# A nanobody against a bacterial CENP-V/GFA domain

Our target was a bacterial protein containing a CENP-V/GFA domain. The site spanned several largely hydrophobic strands and their surrounding loops, with a polar, arginine-bearing patch alongside.

Target sequence: MTGTCLCGGIEFEVEAIPGMVFNCHCTRCQKSHGAAFATQAFAIRKTLIFKKGQELLQEYESTGGIRAFCRNCGSRLMNYALYGGEYLSVAVTCLAESNQIQPVAHCFTDNKLTWHNLSDQLPRYPGLPDNL

Starting nanobody: DVQLVESGGGLVQAGGSLRLSCAASGFTFSDAFMYWGRQAPGKGREWVSFINNNGGNTAYASSVKGRFTISRDNAKNTLYLQMNNLKPEDTALYYCAKVAIGYDTILKVSWGQGTQVTVSS

In silico complex, binder last:
């Protein structure tokens, strides 16, 4: 998968994990992305390569992990664990392959905006699939 | 506590078949996304196959697509991997994994201890 921020200052490549794409409706994704939900694809962190602009990547430390964005244009690009971790998630809307990447479920639908009507047949999880 | 116990590994000749099982406990299996992974000698762990909670969506690594089939029986809390047309390069320790999405879209993975598959040429 290849991706860029809005201004084009950051370009990266990363290897996807097959089938690990979700629509996240949690309030953190809503606030961070300024959107009703975030479509996130999981990838193998050690395969991440910046083709340019790695110095523009700004990190925000949230309680669940790091949310990384372009300091120049604000594009929300990826999330990963604070201390290492084998995986990251990438905002699908920043990927060149965005139209070929399909979510498999909706997560945190207890936080879904009430006016947002879902028309797909994807499974819906109120919170975390296992613990909510 | 999450427990994942793999079985069904063994020694098989190239071109043969095996069916792996993973008995799951300590969580609501029918709500979980499940994976098979493998680790060959001297290599890192590789993702092999994915299945969503109801079995409606599956995915495979390109190296196994068309030869391996992931499935689940939610009534028996069991994950399966049917492996056909096995090759020597499929030799690995095979792991069952439960996958969860945490806050800030951080992936959390619980792995089993693994079952050995050895494919002789």
């Amino acid at each position: 998968m290849t991706g860029t921020c809005l201004c084009g200052g950051i370009e990266f490549e990363v290897e996807a994990i097959p089938g690990m794409v979700f629509n996240c409706h949690c309030t953190r994704c809503q606030k961070s992305h300024g959107a009703a939900f975030a479509t996130q694809a999981f990838a193998i962190r050690k395969t991440l390569i910046f083709k340019k602009g790695q110095e523009l990547l700004q990190e925000y430390e949230s309680t669940g992990g790091i949310r990384a964005f372009c300091r120049n244009c604000g594009s929300r690009l990826m999330n990963y664990a604070l201390y290492g971790g084998e995986y990251l998630s990438v905002a699908v809307t920043c990927l060149a392959e965005s139209n070929q990447i399909q979510p498999v479920a909706h997560c945190f639908t207890d936080n879904k905006l009430t006016w947002h009507n879902l028309s797909d047949q994807l499974p819906r999880y109120p919170g975390l699939p296992d613990n909510l | 506590d999450v427990q994942l116990v793999e079985s069904g590994g063994g020694l098989v000749q190239a071109g043969g078949s095996l069916r792996l099982s993973c008995a799951a406990s300590g969580f609501t299996f029918s709500d979980a996304f499940m994976y098979w992974g493998r680790q060959a000698p001297g290599k890192g762990r590789e993702w092999v196959s994915f299945i969503n909670n109801n079995g409606g969506n599956t995915a495979y690594a390109s190296s196994v697509k068309g030869r391996f089939t992931i499935s689940r029986d939610n009534a028996k809390n069991t994950l399966y991997l049917q492996m056909n047309n096995l090759k020597p390069e499929d030799t690995a320790l095979y792991y069952c994994a439960k996958v969860a999405i945490g806050y800030d879209t951080i992936l959390k993975v619980s792995w089993g201890q693994g079952t050995q598959v050895t494919v002789s040429s």

All structures and binding effects here were predicted by computation, and none was measured. Numbering is sequential along each chain rather than by an antibody scheme. Each mutant was made from the working design, meaning the best binder up to that point.

## The aromatic face and its rim

We began with F33L/K108Y. In CDR1, F33 touched target F22, A105 and Y125, while K108 in CDR3 had no regular partner. The predicted consequence for complex formation was a gain, and both edits were kept. L33 retained target F22 and Y125, and Y108 reached target L132. That added hydrophobic contact may have helped, though neither edit was tested alone.

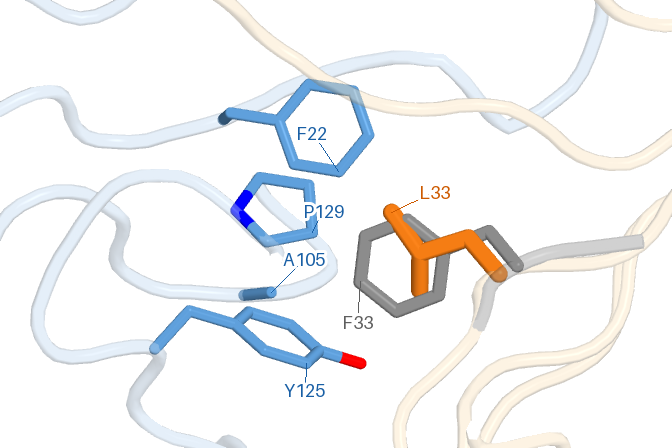
F33L near target F22, A105 and Y125, with the old side chain gray, the new one orange and target residues blue. Here and below, any dashes link polar atoms that lie close in one sampled model; a bond that most other predictions lack is treated as absent in the text.

Next came F50L/I101A. F50 in CDR2 lay against target G19 and V104, and I101 in CDR3 against target F22, F42 and C107. In this mutant, the modelled interaction was greatly weakened. No reliable bound arrangement emerged, perhaps because shrinking both side chains removed too much hydrophobic surface.

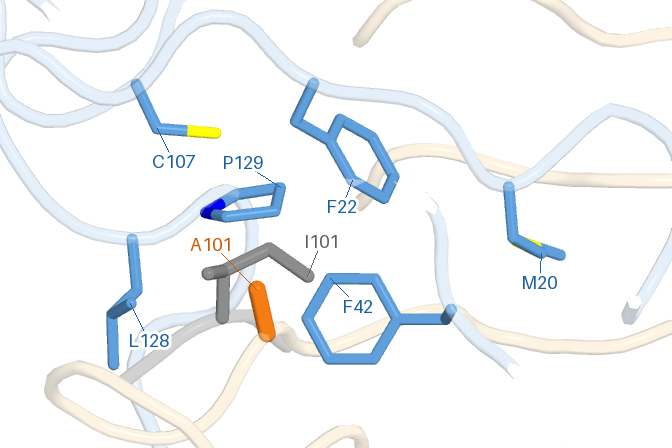
I101A near target F22, F42 and C107.

N53W/D104T replaced an asparagine touching target P123 and Y125, and an aspartate salt-bridged to target R28 and R67. The bottom line was poorer predicted binding. W53 kept only P123, and T104 touched target R67 and N79 without any salt bridge. Losing the negative charge was a plausible cause, although the bulky tryptophan may have contributed.

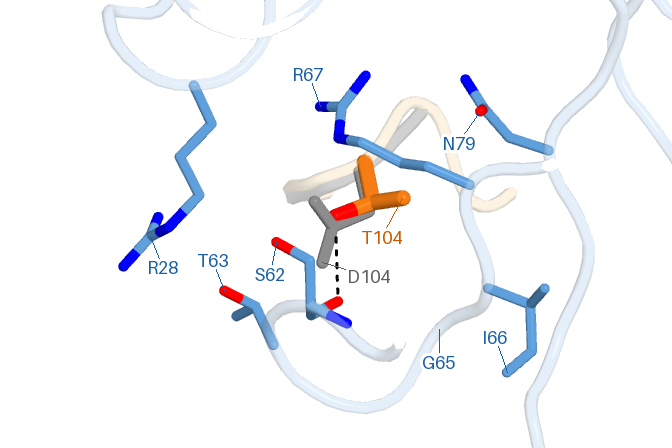
D104T near target R28, S62 and R67.

## CDR3 and the target's C-terminal tail

In Y103V/V109G, the old tyrosine contacted target R28, F108 and L128, and the old valine target Y87. The computed verdict was strongly destabilizing for binding. V103 reached only target R28 and G64, and G109 had no lasting contact. Both edits gave up nonpolar surface, and glycine may also have loosened the loop.

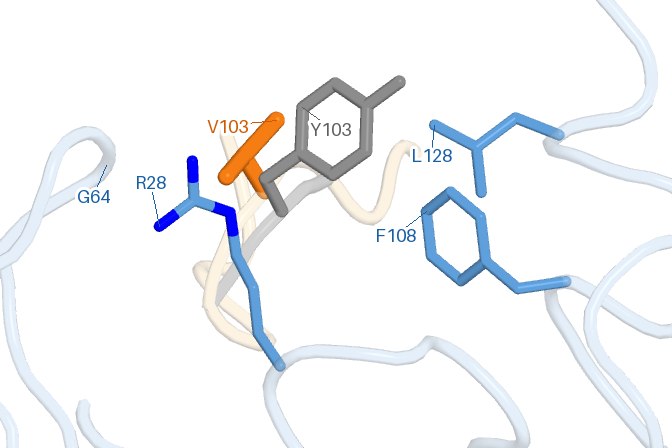
Y103V near target R28, F108 and L128.

V99T/G102V altered a valine resting on target M20 and a glycine grazing target F108 and L128. With these edits included, the binder was predicted to fall far behind the working design. T99 still met M20 and V102 found target L132, but binder A100 lost target P129 and binder I101 lost target C107. Possibly the loop needed glycine's flexibility, or a hydroxyl suited the methionine poorly.

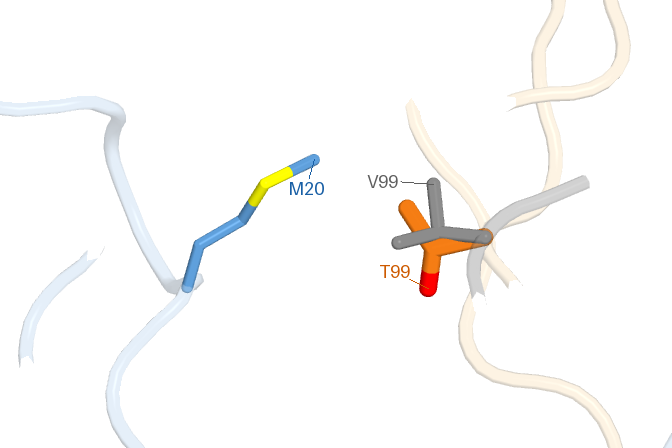
V99T beside target M20.

Then came A100V/Y103R, where A100 touched target P129 and Y103 sat against target R28, F108 and L128. The predicted outcome for binding was an improvement, and both edits went forward. V100 added target L132, while R103 kept F108, met target C26 and hydrogen-bonded to target N111. Better coverage of the tail, the new bond, or both could explain it.

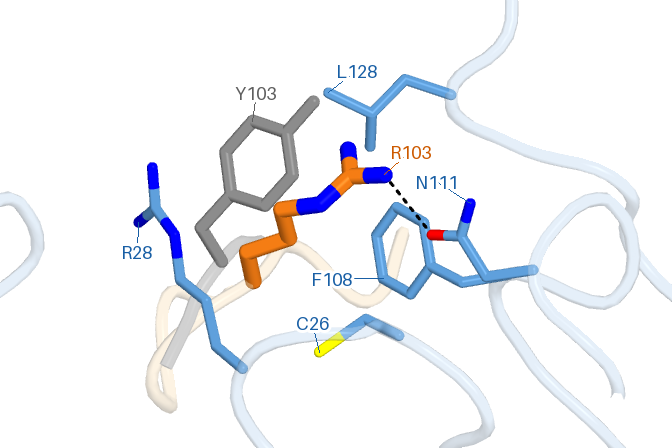
Y103R near target C26, R28, F108 and N111.

N53G/V100A changed residues touching target P123 and the target's P129/L132 pair, respectively. For complex formation, the computed consequence was a loss. G53 made a backbone hydrogen bond to target Y125, but A100 held only L132, and binder R103 lost its bond to target N111. Valine may have helped to position the loop.

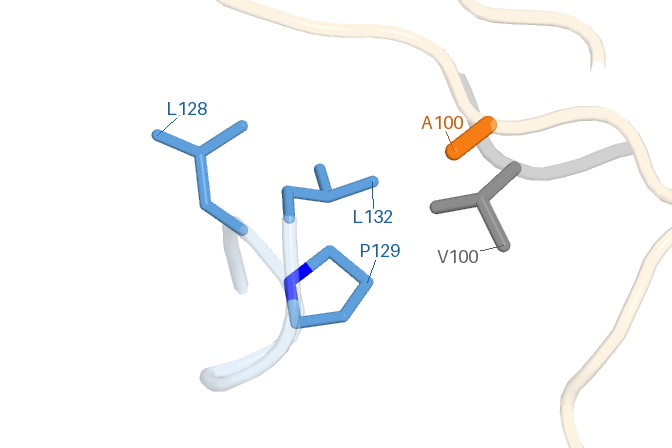
V100A near target P129 and L132.

## The strands and neighbouring loops

R103Y/T105N replaced the arginine bonded to target N111 and a threonine bonded to target S89. In this mutant, the predicted interaction was roughly preserved, and the working design stayed unchanged. Y103 recovered target R28, F108 and L128, while N105 hydrogen-bonded to target Q40. The edits might each have been neutral, or might have cancelled out.

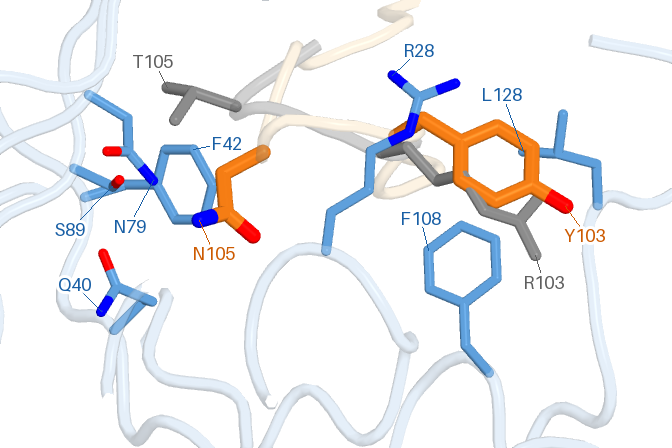
R103Y/T105N near target R28, Q40, S89 and F108.

In G102L/L107D, the glycine only brushed target F108 and L128, whereas the leucine sat among target M20, F42 and Y87. The bottom line was far poorer predicted binding. The complex could not be modelled with confidence. Burying a carboxylate among hydrophobic residues was probably costly, and leucine at binder position 102 may have added strain.

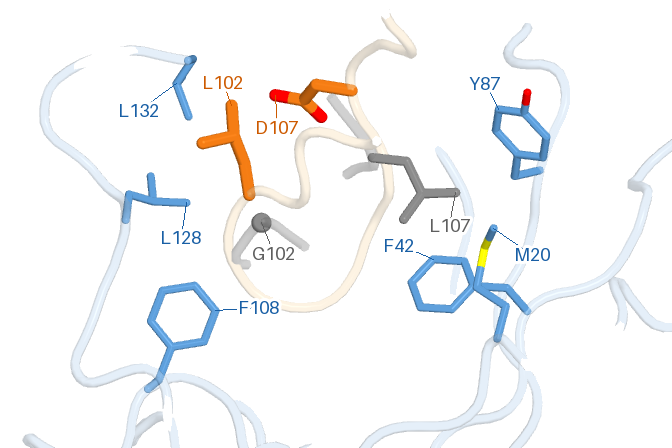
G102L/L107D laid onto the working design's pose, near target M20, F42, Y87 and F108.

V99L/R103P changed the valine on target M20 and the arginine contacting target C26, F108 and N111. The modelled verdict was heavily destabilizing for binding. L99 kept M20, but P103 merely skimmed target R28 and G64. Proline lacks arginine's reach and restricts the backbone, a likely problem, although the larger leucine could have shared the blame.

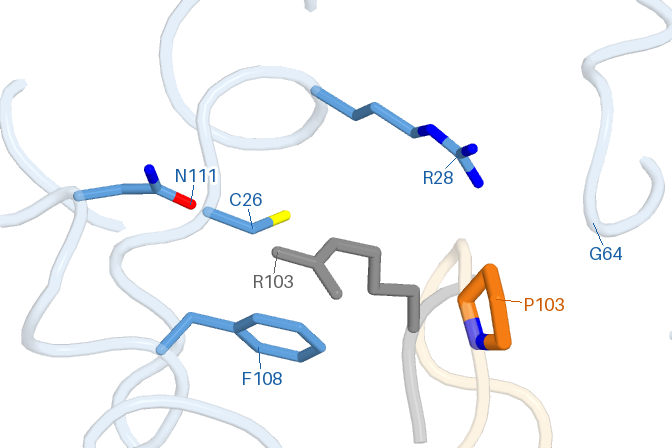
R103P near target C26, F108 and N111.

With F50K/N53F we returned to CDR2, where F50 covered target G19 and V104 and N53 touched target P123. Carrying these edits, the binder was expected to underperform the working design badly. No dependable placement was found. Both replacements of binder F50 ended this way, suggesting that its ring mattered, though each came with another edit.

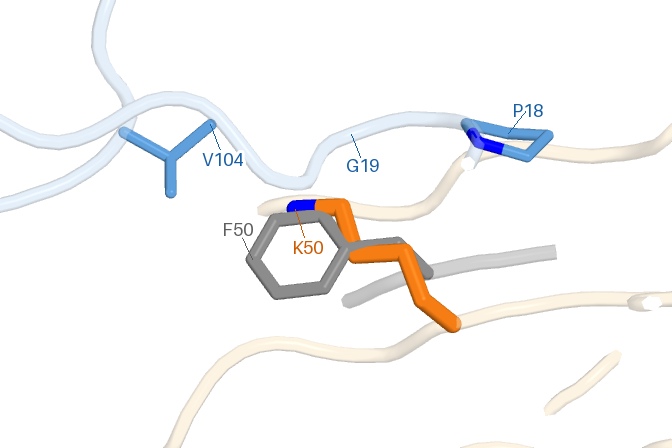
F50K near target P18, G19 and V104.

N52S/I101F changed an asparagine in faint contact with target V104 and P123, and the isoleucine on target F22, F42 and C107. The computed outcome for binding was an improvement, and both edits were adopted. S52 had no consistent partner, while F101 kept the isoleucine's contacts and added target C24 and F108. The ring probably filled this hydrophobic patch more completely.

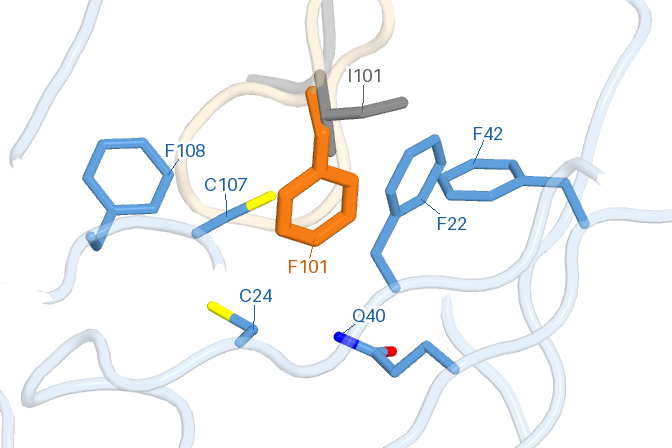
I101F among target F22, C24, F42, C107 and F108.

## The polar patch and its flanks

In T105N/V109I, the threonine touched target F42, N79 and S89, and the valine by now had no stable contact. The predicted consequence for complex formation was a gain, so both edits joined the working design. N105 hydrogen-bonded to target Q40 and S89, and I109 reached target Y87, which also gained a hydrogen bond from binder W47. The amide's ability to donate and accept bonds, isoleucine's extra length, or both may have helped.

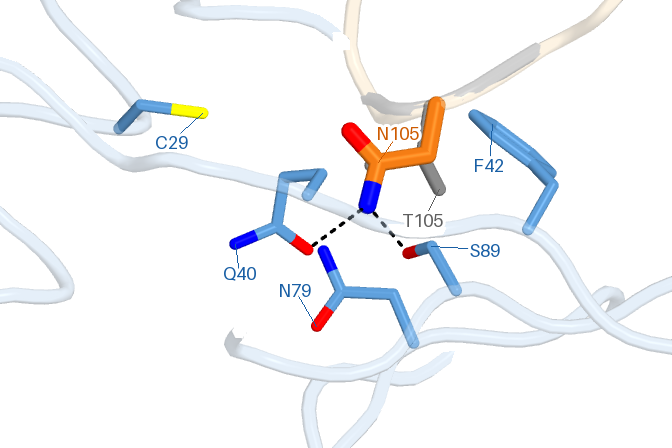
T105N near target Q40, F42, N79 and S89.

D104T/N105L replaced the aspartate paired with target R28 and R67, and the asparagine bonded to target Q40 and S89. In this mutant, the modelled interaction was severely weakened. Both new side chains made only glancing contacts, and the binder shifted. Those polar interactions had probably held the loop in place.

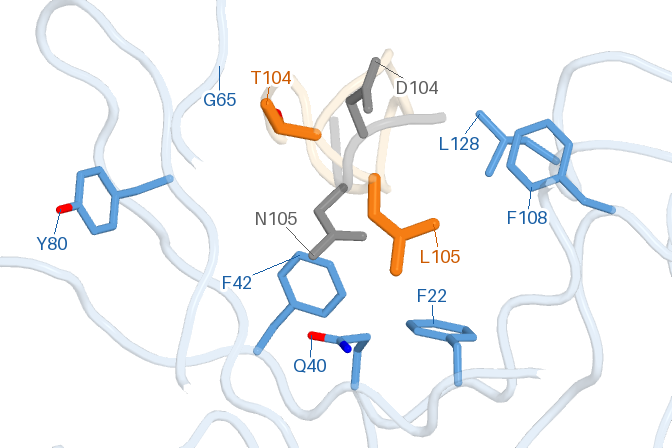
D104T/N105L near target Q40, F42 and G65.

Before I106F/S110R, the isoleucine leaned on target G64 and the serine hydrogen-bonded to the backbone of target L132. The bottom line was much poorer computed binding. F106 only grazed the target, R110 found no steady partner, and the binder moved. The larger side chains may not have fitted so close to the target's backbone.

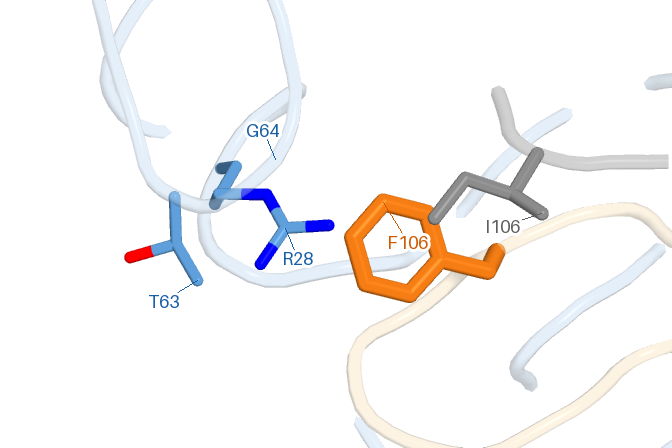
I106F near target R28, T63 and G64.

## The hydrophobic centre

N54D/F101I changed an asparagine with no regular target contact and the ring lying among target F22, C24, F42, C107 and F108. The predicted verdict was destabilizing for binding. D54 also lacked a partner, while I101 gave up C24 and F108. This again pointed to the ring's value, though an effect of the added charge could not be excluded.

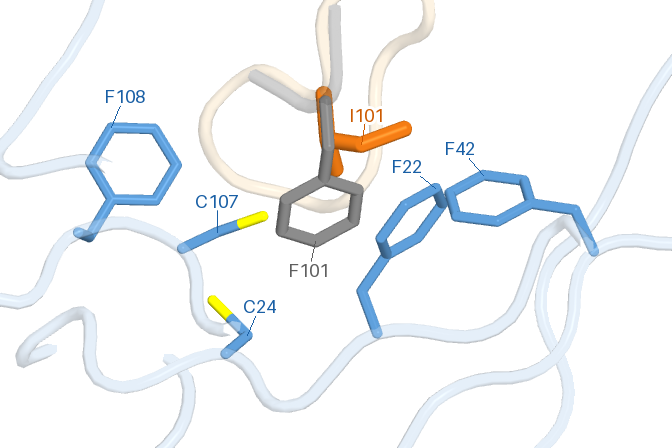
F101I among target F22, C24, F42, C107 and F108.

V100L/L107V altered the valine on target P129 and L132, and the leucine on target M20, F42 and Y87. With this pair included, the binder was predicted to trail the working design by a wide margin. L100 scarcely reached the target's tail, V107 lost M20, and the binder sat differently. Both edits preserved hydrophobicity, so shape was the likely issue.

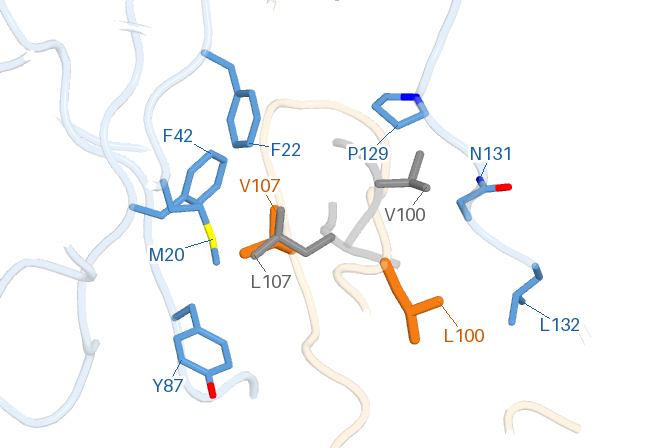
V100L/L107V near target M20, F42, Y87, P129 and L132.

## The whole interface

The best design carried F33L/N52S/A100V/I101F/Y103R/T105N/K108Y/V109I, and its predicted binding was far better than that of the starting nanobody.

Final sequence: DVQLVESGGGLVQAGGSLRLSCAASGFTFSDALMYWGRQAPGKGREWVSFISNNGGNTAYASSVKGRFTISRDNAKNTLYLQMNNLKPEDTALYYCAKVVFGRDNILYISWGQGTQVTVSS

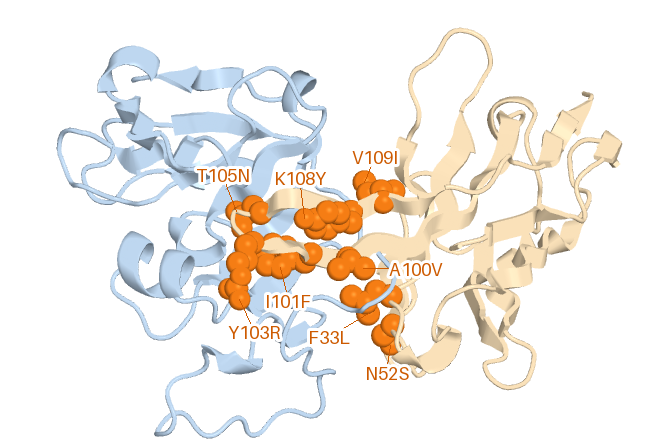
The final complex, with the target pale blue, the binder pale orange and side chains that differ from the start as orange spheres.

So what did this target want? Because edits came in pairs, preferences at single positions remained inferences. The predictions favored a well-fitted hydrophobic centre: binder F101 against target F22, F42 and F108, binder L107 against target M20 and Y87, and binder F50 over target G19 and V104. Beside it they favored polar partners, with binder D104 facing target R28 and R67, and a small hydrogen-bonding residue such as binder N105 facing target Q40 and S89.

Around the rim, they favored binder V100 and Y108 on the target's tail, binder I109 on target Y87, and a long side chain, arginine or tyrosine, at binder position 103. They disfavored mutants that shrank or charged the hydrophobic anchors, removed the acid at 104, replaced G102 or V99, or put bulkier residues at 106 and 110.